# Exploring a minibinder against a MutT/nudix family protein

The target is a MutT/nudix family protein.

Target sequence: MPPKHIISASCVVLNDENQILLIKSPLRGWEIPGGQIENGETIREGVIREVKEESGVDVELTEFCGVFQNTEHSIINNLFKGEYIGGQLTTSDESLEVGFFTYAEAMEKVTWGNFTERIRLCFSEKEKPFLISF

Starting binder, 64 residues: MPPPTPAQLRRRRRRLEQVQRLLNRIRSGEMTIESFYDVMQDTFSALEVFLFLPHIERVLREMQ

Structure prediction before any mutation:
């Protein structure tokens, strides 16, 4: 049996005020949108679909930042930056909370795992694309 | 939220099966609950977590 990896993608979505789109997971707290790539879709298609499904936002991808490899669980996460280009936030009291937050607010709200560092690296001067294994 | 499309429903069924396989590994002792949540973070979307959490919580309670 060949080794199996899960391919996922996430996106730092920015609006015209350079605020970051976050989605509140009931289990994990605030996070950038993302999820698994389906058979037959490109990585870009998959992350655009996830942003739309989770937030109602239409995104245009502007940069491939890099790859975060979770070696313990065999997960390859592809990180992008993108721009809000349309759509309406889908928040309600009975669904996922979504919103745009300043960089400073996002860094306070995102606490699970190493996602704060993933966002920070996306905005850093580090040469892109990067590959970070952990 | 708009109603899911047939493609979304098929994807959600596949993802729930994936979650159930992970839960079965907890039941058999092959996976810890901590490892399960680590996998959930990196592989499942916030929307999927929202949709599947009642099932996850029910199954975990049944293991007690």
């Amino acid at each position: 049996m060949p080794p199996k990896h899960i391919i996922s993608a996430s996106c730092v979505v920015l609006n015209d005020e350079n605020q970051i789109l976050l989605i509140k997971s009931p289990l994990r707290g605030w996070e950038i949108p993302g999820g698994q790539i389906e058979n037959g879709e490109t990585i870009r298609e998959g992350v655009i679909r996830e942003v739309k499904e989770e937030s109602g936002v239409d995104v245009e991808l502007t940069e491939f930042c890099g790859v975060f490899q979770n070696t313990e669980h065999s997960i390859i996460n592809n990180l992008f930056k993108g721009e809000y280009i349309g759509g309406q936030l889908t928040t309600s009291d009975e669904s996922l909370e979504v919103g745009f937050f300043t960089y400073a607010e996002a860094m306070e709200k995102v606490t699970w795992g190493n996602f704060t560092e993933r966002i920070r690296l996306c905005f850093s001067e580090k040469e892109k694309p990067f590959l970070i294994s952990f | 939220m708009p109603p899911p499309t047939p493609a979304q429903l098929r994807r959600r069924r596949r993802r729930l099966e994936q979650v159930q396989r992970l839960l079965n590994r907890i039941r058999s002792g092959e996976m810890t609950i901590e490892s399960f949540y680590d996998v959930m973070q990196d592989t499942f979307s916030a929307l999927e977590v929202f949709l599947f959490l009642p099932h996850i919580e029910r199954v975990l309670r049944e293991m007690q």

Every structure here is computed rather than measured, and every verdict on binding is a prediction drawn from the modeled interface.

## Candidate 1: S45A

S45A is expected to make little difference. The binder's S45 sits in the loop between helices 2 and 3, against the target's E54. Alanine keeps that contact, which suggests the hydroxyl contributes little. The starting design remains the current lead.

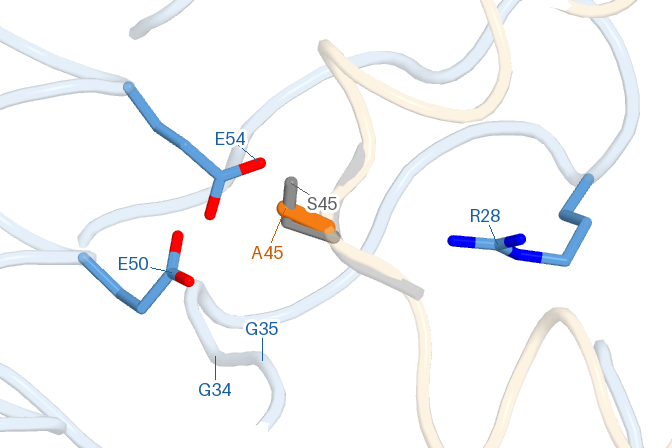
S45A near the target's R28, E50 and E54, with the old side chain gray, the new one orange and target residues blue. Dashes in these pictures mark polar contacts in a single prediction; some don't hold up in repeat predictions, and the text doesn't count them.

## Candidate 2: L53Y

L53Y is predicted to strengthen binding. On binder helix 3, leucine touches the target's P26, while tyrosine reaches L27 as well, so the ring probably covers this nonpolar loop better. Elsewhere, the binder's D38 and Q41 gain hydrogen bonds to the target's N70 and N114, respectively. This becomes the current lead.

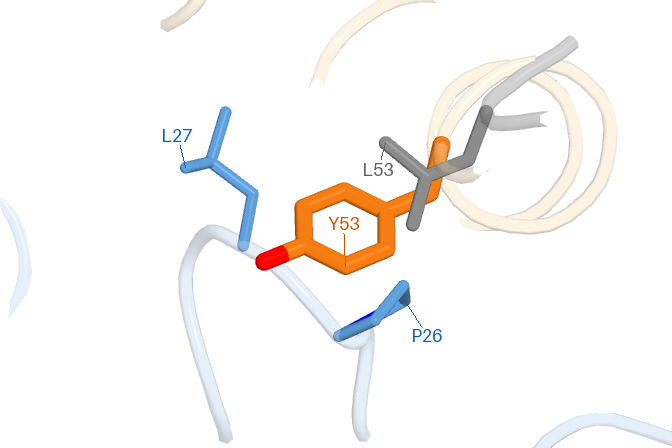
L53Y beside the target's P26 and L27.

## Candidate 3: M31L/S35D

M31L/S35D is expected to hurt badly, and no reliable bound arrangement emerges. The binder's loop residue M31 only grazes the target's H73, and S35 on helix 2 brushes E72 and H73. Aspartate near the acidic E72 could be repelled, but the two substitutions cannot be separated here. Neither is kept.

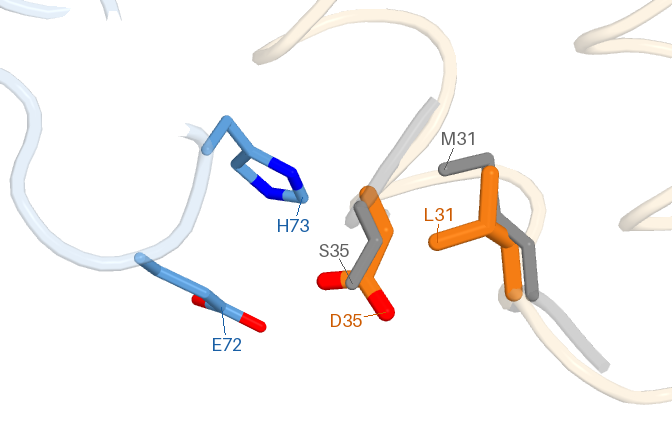
M31L/S35D laid onto the earlier design's pose, near the target's E72 and H73.

## Candidate 4: M40F/Q41E/F50A

With M40F/Q41E/F50A, binding is predicted to weaken sharply. On binder helix 2, F40 keeps methionine's contacts with the target's L27 and R28. E41 still lies against the target's W112 and F115 but loses glutamine's hydrogen bonds to N114. On helix 3, A50 retains the target's P26 and L96 while releasing E94. The lost hydrogen bonds are one plausible cause, and the current lead stands.

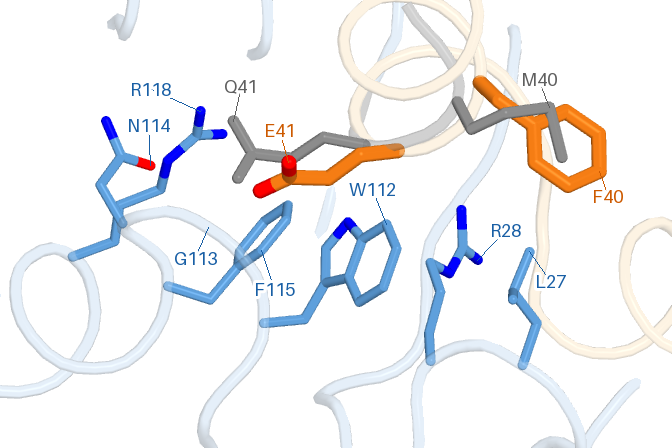
M40F and Q41E with the target's L27, R28, W112, N114 and F115.

## Candidate 5: S35D/M40F/L47T

S35D/M40F/L47T is predicted to weaken binding greatly, leaving its placement on the target uncertain. In the current lead, L47 on helix 3 rests against the target's E54 and L96, and the shorter threonine might not reach as far. However, S35D and M40F have each appeared in a much poorer candidate already, so L47T need not be responsible. All three are dropped.

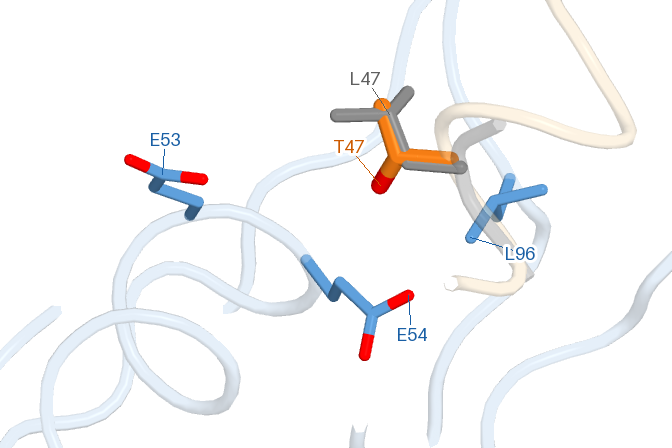
L47T near the target's E53, E54 and L96.

## Candidate 6: Q41E

On its own, Q41E is expected to hurt. Glutamate stays against the target's W112 and F115, keeps a hydrogen bond to the N114 backbone and gains a salt bridge with R118. It loses the bond to the N114 side chain. Glutamine's neutral amide, which can both donate and accept hydrogen bonds, seems to suit this partly aromatic site better than a charge. Q41 stays.

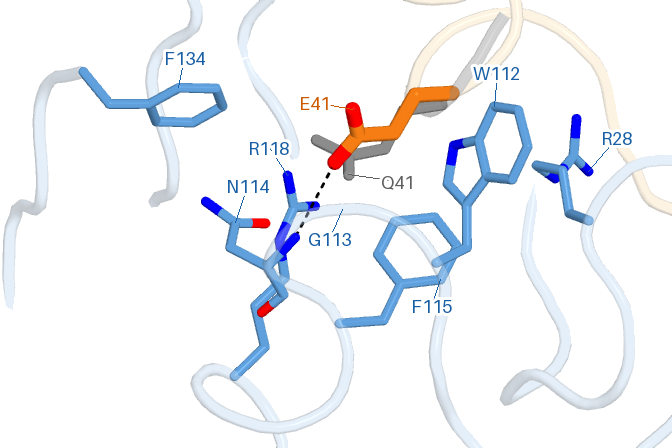
Q41E among the target's W112, N114, F115 and R118.

## Candidate 7: V39I/T43V/L47T

V39I/T43V/L47T is predicted to leave binding about where it is. On binder helix 2, I39 adds the target's I75 to valine's contact with H73. V43 keeps the backbone hydrogen bond to the target's Q36 and gains packing against I6, Q36 and I75. T47, meanwhile, gives up leucine's packing on the target's E54 and L96. Gains and losses may cancel, and the current lead is unchanged.

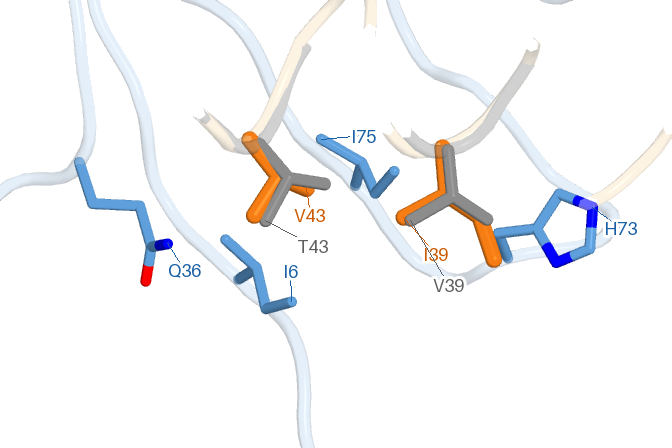
V39I and T43V with the target's I6, Q36, H73 and I75.

## Candidate 8: S35D/D38E

S35D/D38E is expected to hurt severely, with no trustworthy model of the complex. The binder's original D38, on helix 2, hydrogen-bonds to the target's N70 and H73 and already sits near E72. A second acid at position 35 may concentrate too much negative charge there. Every candidate carrying S35D has lost its defined placement, making it the stronger suspect. The pair is set aside.

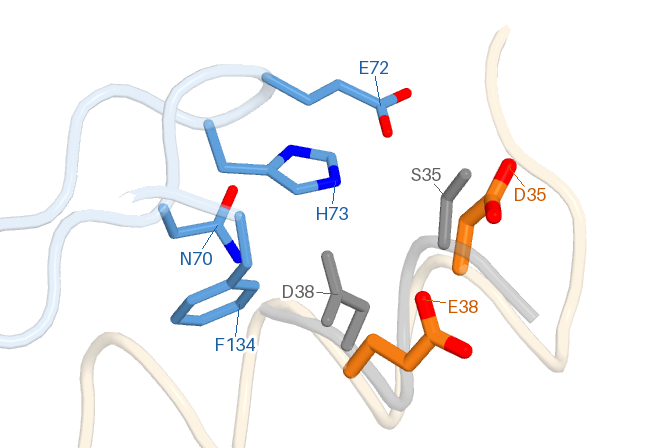
S35D/D38E overlaid on the earlier design's pose, beside the target's N70, E72 and H73.

## Candidate 9: M40F/Q41E

For M40F/Q41E, the prediction is much weaker binding. The binder's F40 still touches the target's L27 but loses its backbone hydrogen bond to R28. E41 leaves the target's N114 and F115, contacting L27, R28 and W112 instead. Since Q41E alone costs less, M40F appears to add to the damage, perhaps because a rigid ring fits less easily than flexible methionine. Neither carries forward.

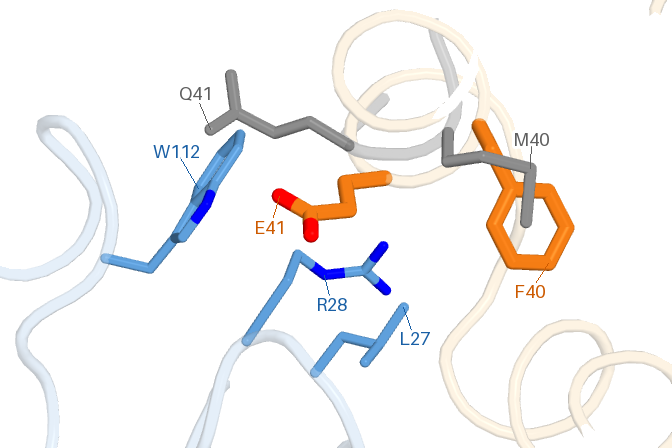
M40F/Q41E with the old binder laid onto the new pose, near the target's L27, R28 and W112.

## Candidate 10: M1S/T32S/D38E

M1S/T32S/D38E is expected to help. Neither new serine, both in binder loops, makes a steady target contact in this model. The binder's E38 keeps the hydrogen bond to the target's N70, remains near E72 and lets go of H73. Nearby, binder residues V39 and T43 gain the target's I75 and I6, respectively.

That extra nonpolar packing may matter, though no single substitution can take the credit. The result also points further toward S35D as the problem in candidate 8. All three substitutions enter the current lead.

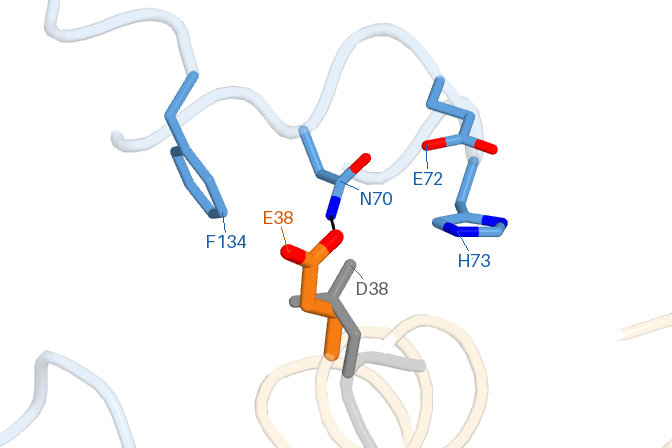
D38E near the target's N70, E72 and H73.

## Candidate 11: Y37W/Q41D

A large weakening of binding is predicted for Y37W/Q41D. On binder helix 2, W37 keeps tyrosine's contact with the target's W112 and adds L27. The shorter D41 forms a salt bridge with the target's R28, but approaches the acidic E31 and loses the hydrogen bonds to N114. As with Q41E, a new ion pair seems a poor trade for the amide. The current lead holds.

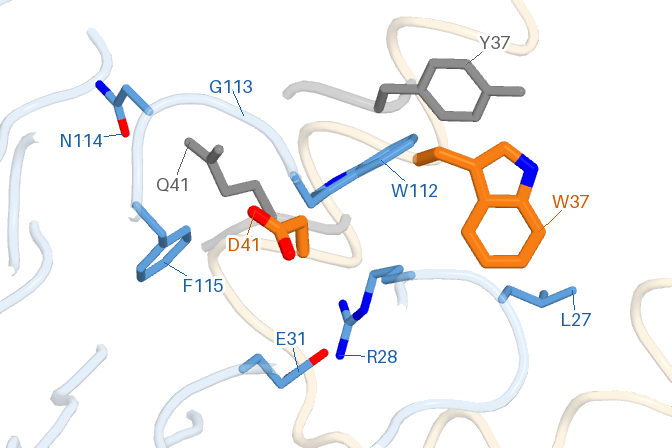
Y37W/Q41D with the target's L27, R28, E31, W112 and N114.

## Candidate 12: Y37W/L47Y

Y37W/L47Y is expected to hurt considerably. The binder's W37 again meets the target's W112. Y47 keeps the target's L96 and adds S92, but loses the backbone hydrogen bond to E54. The binder's Q41, though unchanged, no longer bonds to the target's N114. Both Y37W candidates share that loss, so the bulkier ring may disturb its helix neighbor. Both substitutions are discarded.

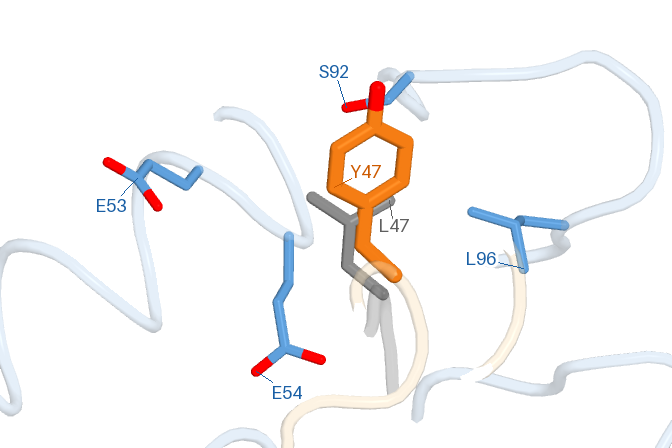
L47Y beside the target's E54, S92 and L96.

## Candidate 13: S35K/Y37S/S45D

S35K/Y37S/S45D is predicted to weaken binding drastically, and the binder finds no convincing position. Y37S removes the ring that meets the target's W112, while S45D puts an acid near the target's E50 and E54. Either could be costly. S35K offers a positive charge near the target's E72, but any benefit is impossible to judge in this combination. Nothing is retained.

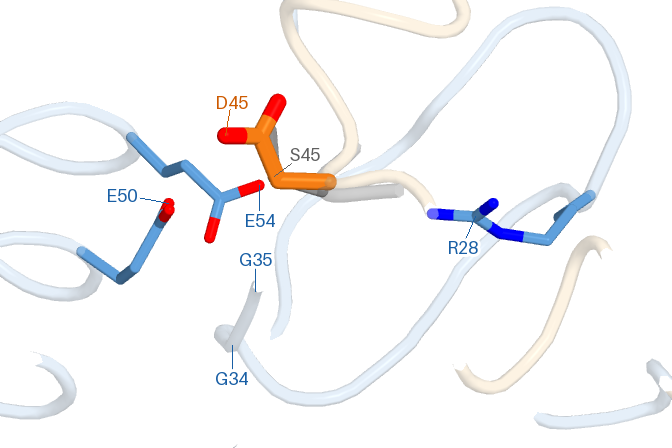
S45D near the target's R28, G34, G35, E50 and E54.

## Candidate 14: R14I/V39Y/A46R

R14I/V39Y/A46R is expected to hurt heavily, again without a dependable docked structure. Isoleucine cannot make the salt bridge that R14, on binder helix 1, forms with the target's E38. Tyrosine adds bulk where V39 meets the target's H73 and I75. Arginine may crowd the spot where A46, on helix 3, tucks against the target's I23 and E31. The blame cannot be divided, and the current lead stays.

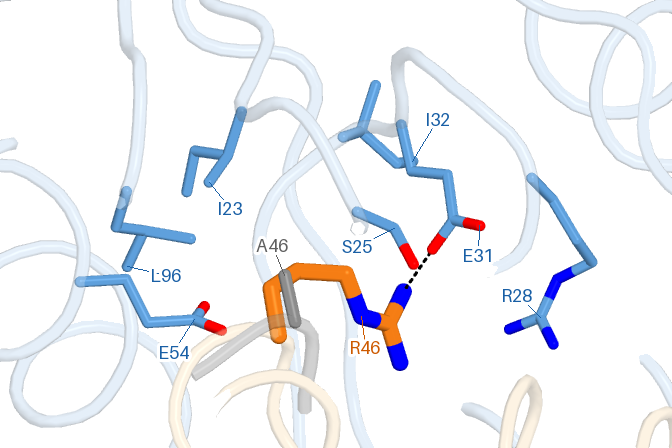
A46R among the target's I23, S25, E31 and E54.

## Candidate 15: V39I/F50A

V39I/F50A is predicted to strengthen binding. The binder's I39 contacts the target's H73 and I75, just as valine does, possibly filling the space more fully. A50 keeps the target's P26 and L96 but gives up E94 and S95, so the phenyl ring appears dispensable. The binder's L47 gains the target's S92 while losing its backbone bond to E54. These contacts do not clearly explain the improvement, and both substitutions join the current lead.

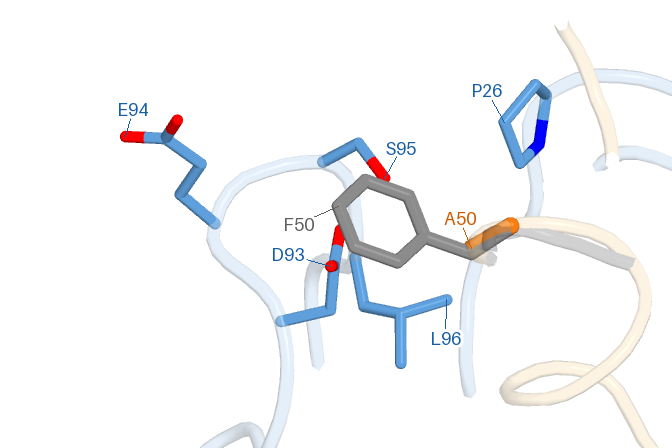
F50A beside the target's P26, E94, S95 and L96.

## Candidate 16: R14N/R15K/A46V

With R14N/R15K/A46V, binding is predicted to weaken substantially. On binder helix 1, N14 loses the salt bridge to the target's E38, whereas K15 preserves arginine's contacts with Q36 and E38. V46 keeps alanine's contacts and adds the target's S25, but the binder's Q41 loses its hydrogen bonds to N114. The missing charge or the extra bulk could be responsible. None of the three is kept.

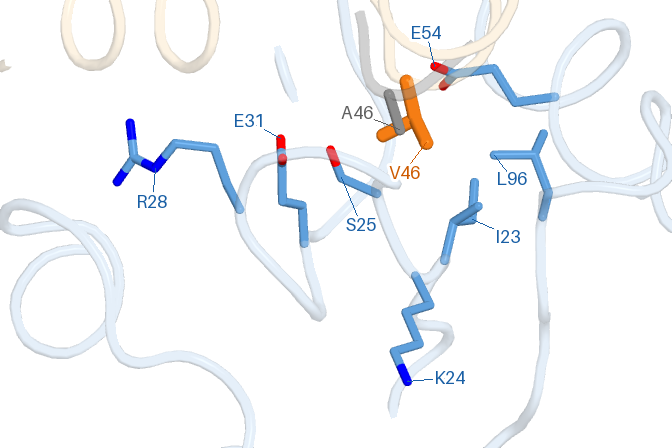
A46V with the target's I23, S25, E31 and E54.

## What this target wants from a binder

The best design carries M1S/T32S/D38E/V39I/F50A/L53Y and is predicted to bind much more strongly than the start, with a confidently modeled interface.

Final sequence: SPPPTPAQLRRRRRRLEQVQRLLNRIRSGEMSIESFYEIMQDTFSALEVALFYPHIERVLREMQ

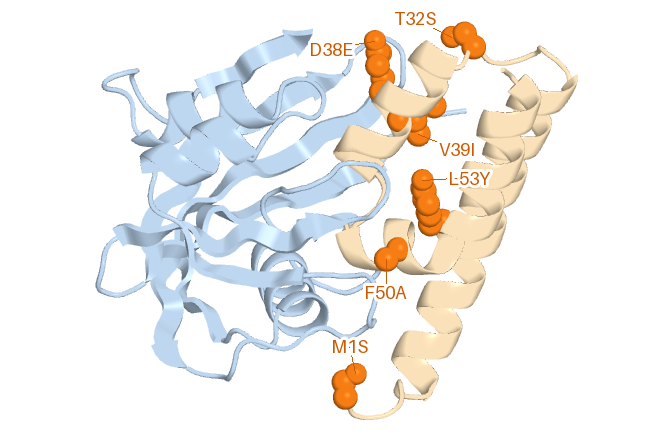
The final complex, with the target pale blue, the binder pale orange and side chains that differ from the start as orange spheres.

The predictions most directly favor two binder residues: tyrosine at 53, covering the target's P26 and L27, and glutamine at 41, resting on W112 and F115 while hydrogen-bonding to N114.

Evidence from combined substitutions favors methionine at 40, tyrosine at 37 and a branched aliphatic residue at 39, facing the target's H73 and I75. On helix 3, it supports alanine at 46, leucine at 47 against the target's L96, and alanine as sufficient at 50. Binder position 45 accepts serine or alanine.

The modeled interface also relies on charge pairing. Binder arginines 11, 12, 14 and 15 meet the target's E53 and E38, and the binder's D42 pairs with the target's R118. Of these, only 14 and 15 are varied, and never alone.

The predictions disfavor acids at binder positions 35 and 41 and phenylalanine at 40. More tentatively, they argue against tryptophan at 37, larger side chains at 46, an acid at 45 and losing the positive charge at 14.